# Antibody variants against Gp90

A loop aspartate, set between a glutamate and a phenylalanine, is the most distinctive residue of this site on the target, Gp90. The binder is an antibody Fv. All structures and binding outcomes here come from computation, and none has been measured.

Target sequence: MRKIEQQMNAALANSKNWQSGNTSVHFNEENNTSIVRLHGNKIAVLGEDFLEIFDGGWQTTTTKSRLNAIINRFCNGVTDGVFQKNYEWFVRDNNVTKEFTNGYIFA

Starting design: VH: QVQLVQSGAEVKKPGASVKVSCKASGYTFEDSVIHWVRQAPGQGLEWMGRIIALNGVTKYAPRLQDRVTMTRDTSTSTVYMELSSLRSEDTAVYYCARIGTKHVSYWGQGTTVTVSS VL: DVVMTQSPLSLPVTLGQPASISCKSSQSFLDISGYNRLNWFQQRPGQSPRRLIYEASRRDSGVPDRFSGSGSGTDFTLKISRVEAEDVGVYYCMQTLFSPYTFGQGTRLEIK

Predicted structure:
Amino acid sequence: MRKIEQQMNAALANSKNWQSGNTSVHFNEENNTSIVRLHGNKIAVLGEDFLEIFDGGWQTTTTKSRLNAIINRFCNGVTDGVFQKNYEWFVRDNNVTKEFTNGYIFA
Amino acid sequence: QVQLVQSGAEVKKPGASVKVSCKASGYTFEDSVIHWVRQAPGQGLEWMGRIIALNGVTKYAPRLQDRVTMTRDTSTSTVYMELSSLRSEDTAVYYCARIGTKHVSYWGQGTTVTVSS
Amino acid sequence: DVVMTQSPLSLPVTLGQPASISCKSSQSFLDISGYNRLNWFQQRPGQSPRRLIYEASRRDSGVPDRFSGSGSGTDFTLKISRVEAEDVGVYYCMQTLFSPYTFGQGTRLEIK
């Protein structure tokens, strides 16, 4: 796991604001959620027991790497993830594959 | 202060259905995932499934999925668990709970459902 | 389904003495994630369950520091450093990594 992703996940786990390079975490105390941004674009919302994911407007390798780092930490990295097949993004959730959609929720 | 308050005890006959309510207060209802857990008399805990309050999306334990339905009503901050085709083995205390939170869990008081002929 | 196996199932303890409860999973939590989605719950007689520990070792708010959790992979432990009368009840581990979520069968803690 990349060093920046380890730091991102630590901020998420501890409900703290953090920023480094192109990646940021903002914790909202009012609704107990954290927002992850990559290049200023929202890619994830981590709530108390759910994770909502977005492509941030671009389906890049970096975005996929950030999303999979979050999923591996806060969901089940063995059965859950985001992957690409035939130039399209997919979500795997409990080993069930679905097409990627913005706002997809792991819970 | 966060509370989950459940509907009262039910007595049902085999083959009937039961619908248990769980009313949430003290927090923004849409921010939660509500789990249902049951406990047969003198037995351990069994996870039944959960519903995401924000969008109503459910996940059920496979051995119950053909008989259980979970719904929510955001206007009343209430979730419902309905179990159909009741059997005597469904006799249990049914709990709603927020158990994925980072710092504290919240549980309803439990609802006793008795299935007898 | 992932089976969570607790031992012992019955645990008589003298007041003020330590207690230790084991929970073993049929499937390892250490593969890709390295993250332990393992919880410990306490159920006092006649009450709803209460979470004590999440993520294997993180104590819930308001839980006394005499409760601690440890372990990874397949082997997890709940320890009570000094058992008090209010600790009587049944203790459950629960995994929330693999669907469906599953509990251990419970450990009944009693004062001798």

Binder residues carry H: for the heavy chain or L: for the light chain, while target residues have no prefix. Numbering is sequential along each chain and follows no antibody scheme. The starting design, which has no reliable modelled pose, is the current lead at the outset.

## Trial 1

G to I at position H:100 and T to Y at position H:101 together reduce predicted binding. Both enlarge side chains in CDR-H3, but neither the start nor the variant docks convincingly, so contacts cannot explain the loss. The edits are dropped.

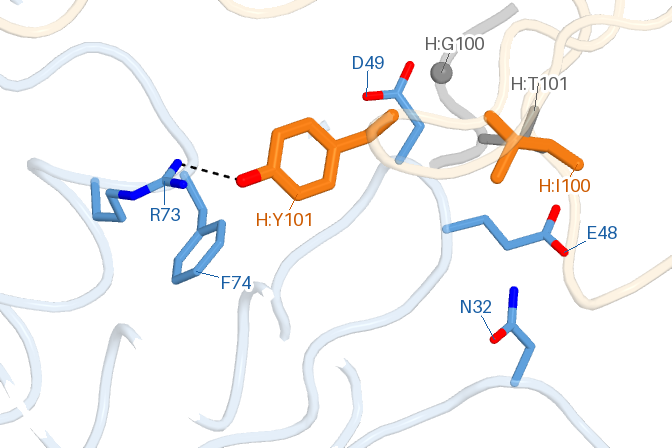
G to I at H:100 and T to Y at H:101 near E48, D49 and F74, with old side chains gray, new ones orange and target residues blue. Throughout, dashed lines are the polar contacts of just the one model drawn; only those that persist from model to model count as bonds in the text.

## Trial 2

Combining N to W at position H:55, K to W at position H:102 and I to Y at position L:32 is computed to be unfavorable. CDR-H2, CDR-H3 and CDR-L1 each gain an aromatic side chain, yet the antibody's placement stays uncertain and offers no explanation. The start remains the current lead.

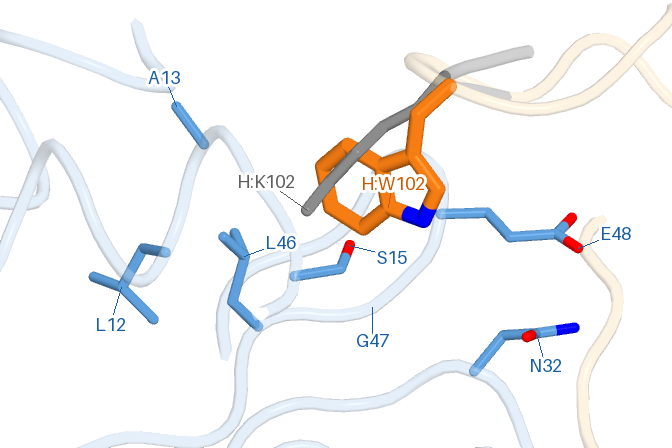
K to W at H:102, shown with L12, A13, S15 and L46.

## Trial 3

With T to I at position H:101, predicted binding is greatly improved. The antibody now has a defined pose, in which H:I101 of CDR-H3 lies against D49 and F50 and forms a backbone-to-backbone hydrogen bond with E48.

Isoleucine keeps threonine's branched shape but replaces its hydroxyl with a larger, nonpolar group. That probably suits the surface around F50 and helps seat the two backbones together. This variant becomes the current lead.

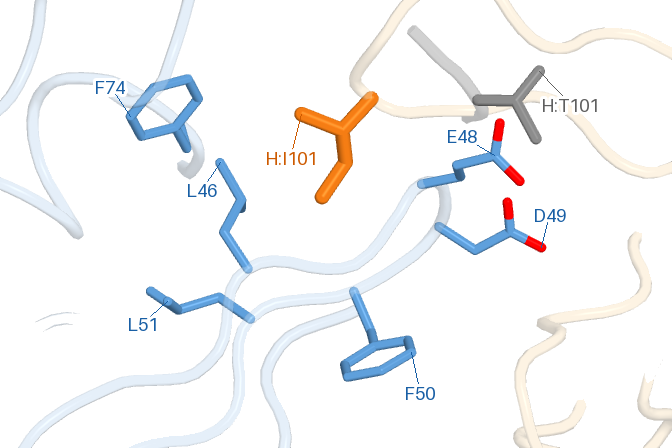
T to I at H:101 beside E48, D49 and F50, with the previous binder overlaid on the new pose.

## Trial 4

I to W at position H:52 is expected to reduce affinity sharply. In the current lead, this CDR-H2 isoleucine rests on I105 and A107 at the end of the target chain. With tryptophan, no dependable pose emerges, which suggests that the large ring does not fit there. Isoleucine stays.

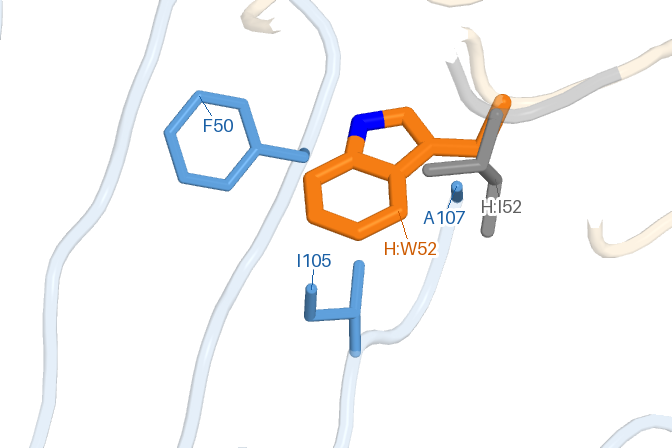
I to W at H:52, with F50, I105 and A107.

## Trial 5

L to N at position L:97 is computed to be strongly unfavorable. The CDR-L3 leucine lies against N76 and hydrogen bonds to it through its own backbone. The asparagine keeps no consistent contact, and the antibody sits differently. Since the two side chains are similar in size, lost nonpolar packing is the likelier cause. The edit is not kept.

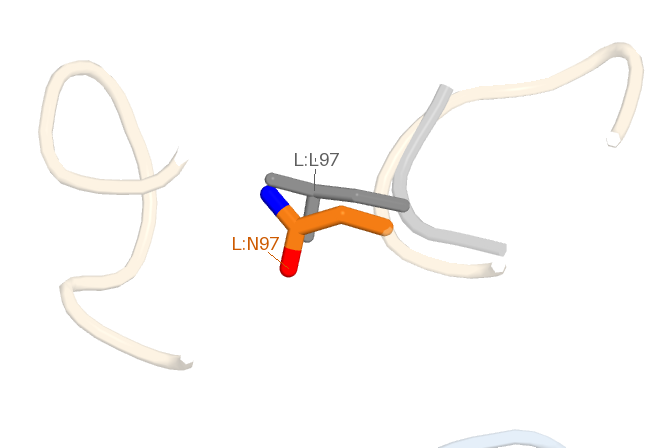
L to N at L:97, with the previous binder overlaid on the new pose and no target residue near enough to draw.

## Trial 6

After K to I at position H:102, predicted binding is essentially unchanged. The lysine touches L46, hydrogen bonds to S15 and the L12 backbone, and pairs its backbone with that of E48. Isoleucine instead meets F74, while neighboring H:H103 gains a hydrogen bond to S15 and contact with E48. The gains appear to offset the losses, and the current lead stands.

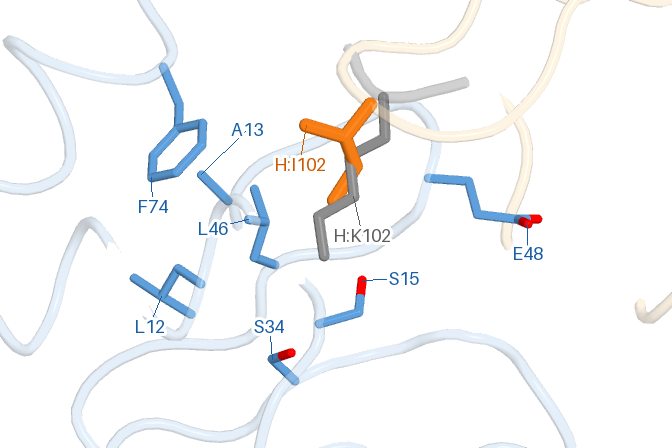
K to I at H:102 among L12, S15, L46, E48 and F74.

## Trial 7

S to Q at position H:32, V to Y at position H:33 and I to V at position H:101 greatly reduce predicted binding. In the current lead, all three face D49. From CDR-H1, H:S32 grazes it, and H:V33 makes a backbone hydrogen bond to it while touching both D49 and A107. H:I101 lies along E48 to F50.

The variant cannot be placed reliably. Crowding in CDR-H1 or thinner packing at H:101 could be responsible, but the trial does not separate them. All three edits are discarded.

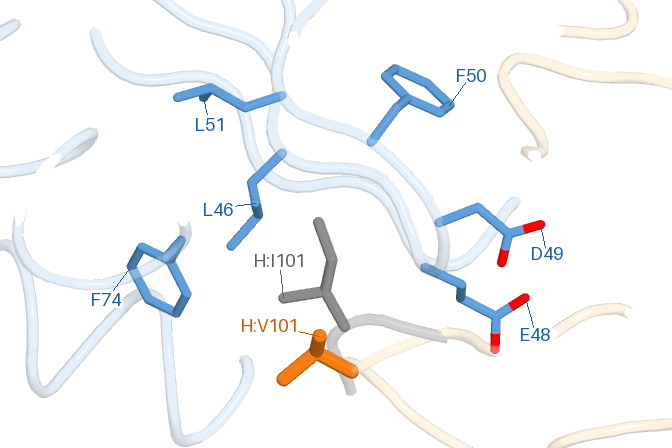
I to V at H:101 near E48, D49 and F50, with the variant overlaid on the earlier pose.

## Trial 8

For R to Y at position H:98, a large drop in affinity is expected. This arginine at the base of CDR-H3 forms salt bridges with both E48 and D49. Neutral tyrosine cannot replace them, and the variant has no settled pose. Positive charge facing this acidic pair seems to anchor the interface, and arginine is retained.

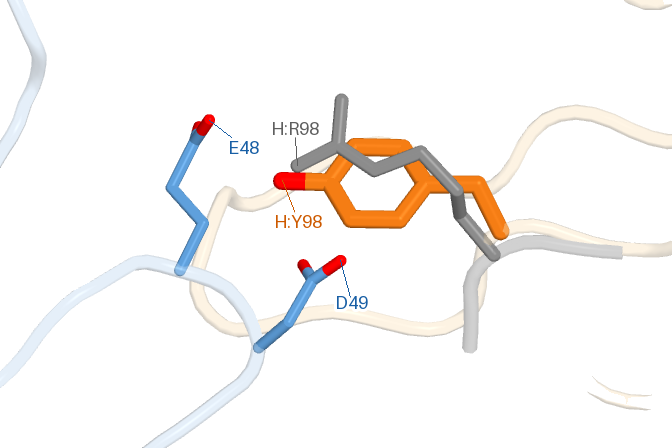
R to Y at H:98 beside E48 and D49, with the variant overlaid on the earlier pose.

## Trial 9

L to K at position H:54, paired with I to L at position L:32, is computed to be favorable. In CDR-H2, lysine preserves the leucine's contact with I105 and adds a salt bridge to E52, as befits a hydrocarbon stem with a charged tip. In CDR-L1, the isoleucine touches V78, whereas its replacement has no lasting contact.

The salt bridge is the more plausible source of the gain, though it is not tested alone. Both edits enter the current lead.

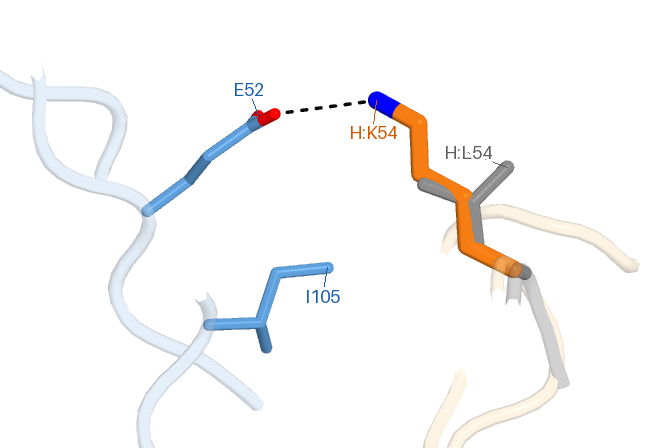
L to K at H:54, with E52 and I105.

## Trial 10

K to L at position H:102, D to N at position L:31 and D to A at position L:60 are together expected to enhance affinity. H:L102 gives up the lysine's hydrogen bonds to L12 and S15 and its contact with L46, keeping A13 and adding F74. Where L:D31 only brushes N72, L:N31 hydrogen bonds to the backbones of N72 and R73. Position L:60 has no regular partner in either form.

Nearby, H:I101 reaches F74, L:L32 meets G77, and L:S33 bonds to the N72 backbone. Unlike aspartate, asparagine's side chain can donate hydrogen bonds to carbonyls, which may draw CDR-L1 toward the end of this helix. No single edit can be credited, and all three are carried forward.

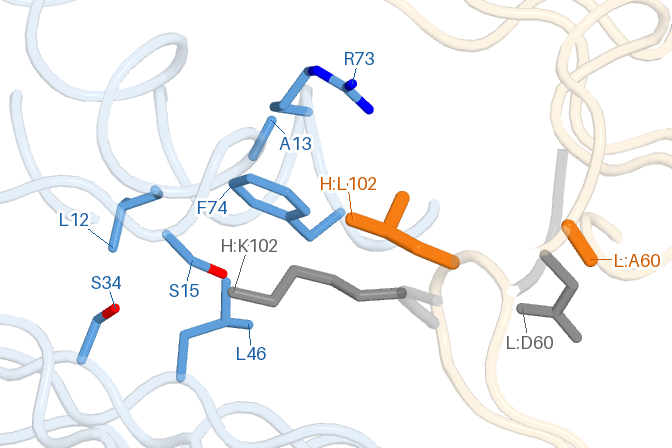
K to L at H:102 and D to A at L:60, with A13, S15, L46, R73 and F74.

## Trial 11

With D to S at position H:31, I to A at position H:52 and L to Q at position L:32, predicted binding is much reduced. H:S31 settles against F50, which the aspartate only skims. H:A52 no longer reaches I105 or A107, and L:Q32 keeps N72 and G77 but loses V78. H:L102 also trades its A13 contact for a backbone hydrogen bond with E48.

Lost nonpolar packing at several places may outweigh the new contacts. The current lead is kept.

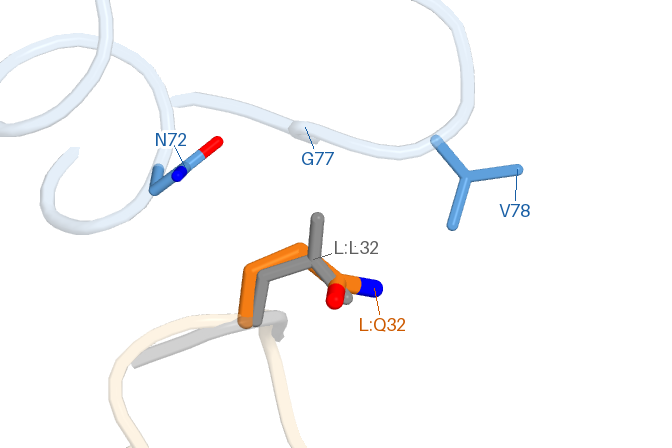
L to Q at L:32 beside N72, G77 and V78.

## Trial 12

L to R at position L:32 with R to Y at position L:37 is computed to be unfavorable. L:R32 retains only G77 of the leucine's partners, losing N72 and V78. L:R37 hydrogen bonds to the backbones of F74 and C75, whereas tyrosine bonds to R73 and leans on F74. H:L102 again exchanges A13 for the E48 backbone.

The new contacts apparently fail to repay what CDR-L1 gives up, although either edit could be the cause. Neither is adopted.

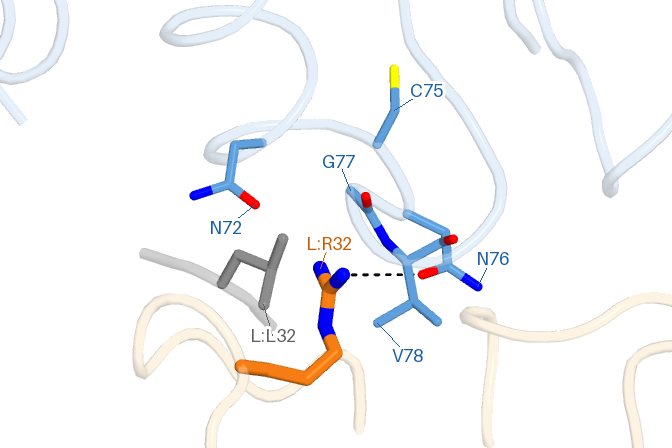
L to R at L:32, with N72 and the loop from C75 to V78.

## Trial 13

K to V at position H:54 and E to V at position L:55 are expected to reduce affinity severely. Each removes a salt bridge, one from H:K54 to E52 and the other from L:E55 in CDR-L2 to R73. The variant has no trustworthy pose. Charge pairing probably matters here, but the share of each bridge is unresolved. Both charged residues stay.

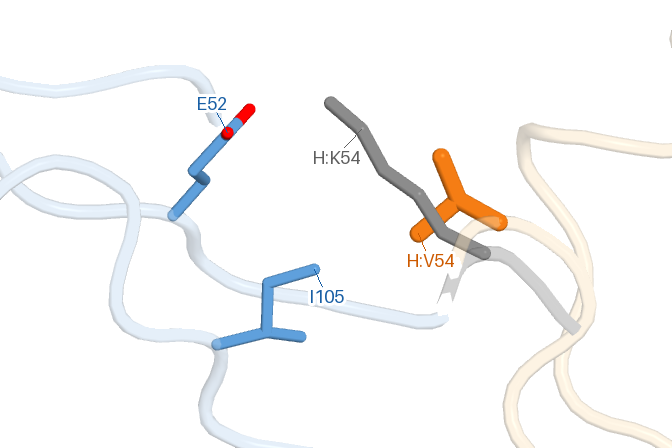
K to V at H:54 next to E52 and I105.

## Trial 14

V to Y at position H:33 plus S to D at position L:33 leaves predicted binding far lower. The tyrosine keeps valine's contacts, adds F50, I105 and F106, and hydrogen bonds to the backbones of F106 and A107. However, H:R50 loses its hold on A107, and H:I52 loses I105. L:D33 gives up serine's hydrogen bonds to the N72 and R73 backbones and its packing against R73, touching M1 instead.

The tyrosine may displace its neighbors, and a carboxylate is probably a poor partner for backbone carbonyls. More contacts at one position need not mean a better interface. Both edits are dropped.

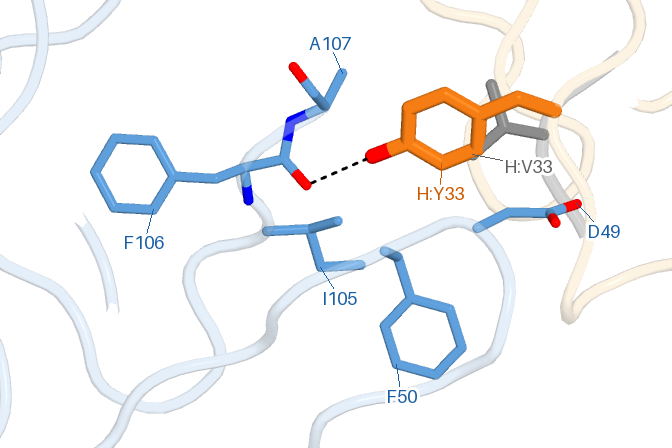
V to Y at H:33 among D49, F50, I105, F106 and A107.

## Trial 15

Y to F at position L:35 and S to M at position L:99 are computed to be about neutral. Either ring lies against R73, so the tyrosine hydroxyl looks dispensable. In CDR-L3, serine makes only glancing contact with N94, and methionine adds an equally faint touch on A107. The current lead is not replaced.

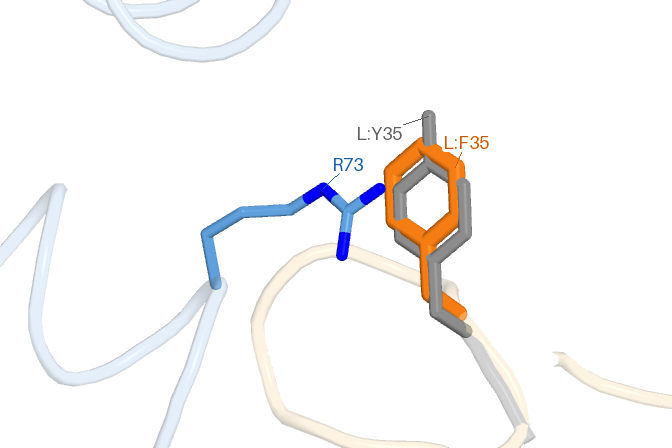
Y to F at L:35 beside R73.

## Final design

The best design is the variant from trial 10, with predicted binding far above the start and a confidently modelled interface. It differs from the start by H:K54, H:I101, H:L102, L:N31, L:L32 and L:A60.

Final design: VH: QVQLVQSGAEVKKPGASVKVSCKASGYTFEDSVIHWVRQAPGQGLEWMGRIIAKNGVTKYAPRLQDRVTMTRDTSTSTVYMELSSLRSEDTAVYYCARIGILHVSYWGQGTTVTVSS VL: DVVMTQSPLSLPVTLGQPASISCKSSQSFLNLSGYNRLNWFQQRPGQSPRRLIYEASRRASGVPDRFSGSGSGTDFTLKISRVEAEDVGVYYCMQTLFSPYTFGQGTRLEIK

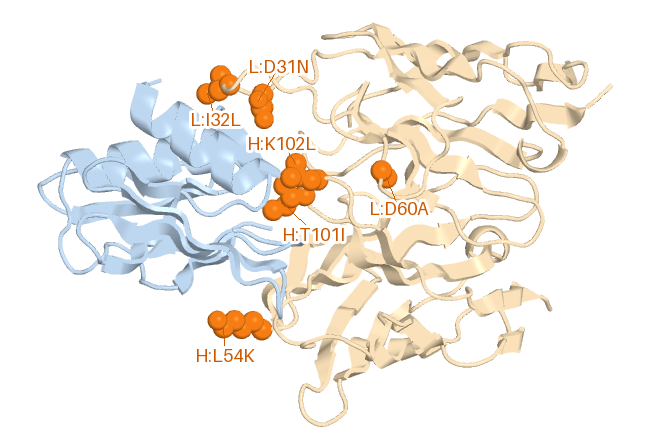
The whole final complex, with Gp90 pale blue, the antibody pale orange and side chains that differ from the start as orange spheres.

## What Gp90 wants from a binder

At the loop from E48 to F50, the predictions favor arginine at H:98 for the acidic pair and isoleucine at H:101 for nonpolar packing. They also favor medium-sized aliphatic side chains at H:52, against I105 and A107, and at L:97, against N76. Each of these preferences rests on an edit made alone.

Combined edits point, less firmly, to lysine at H:54 opposite E52, glutamate at L:55 opposite R73, compact valine at H:33 and leucine at L:32. The target backbone from N72 to C75 appears to suit hydrogen bond donors, here L:N31, L:S33 and L:R37. Position H:102 accepts lysine or an aliphatic residue, and L:35 and L:99 tolerate the changes tried.

The predictions argue against bulky aromatics at H:52 and probably H:33, acidic side chains at L:31 or L:33, polar replacements for the packing leucines of the light chain, and removal of the salt bridges.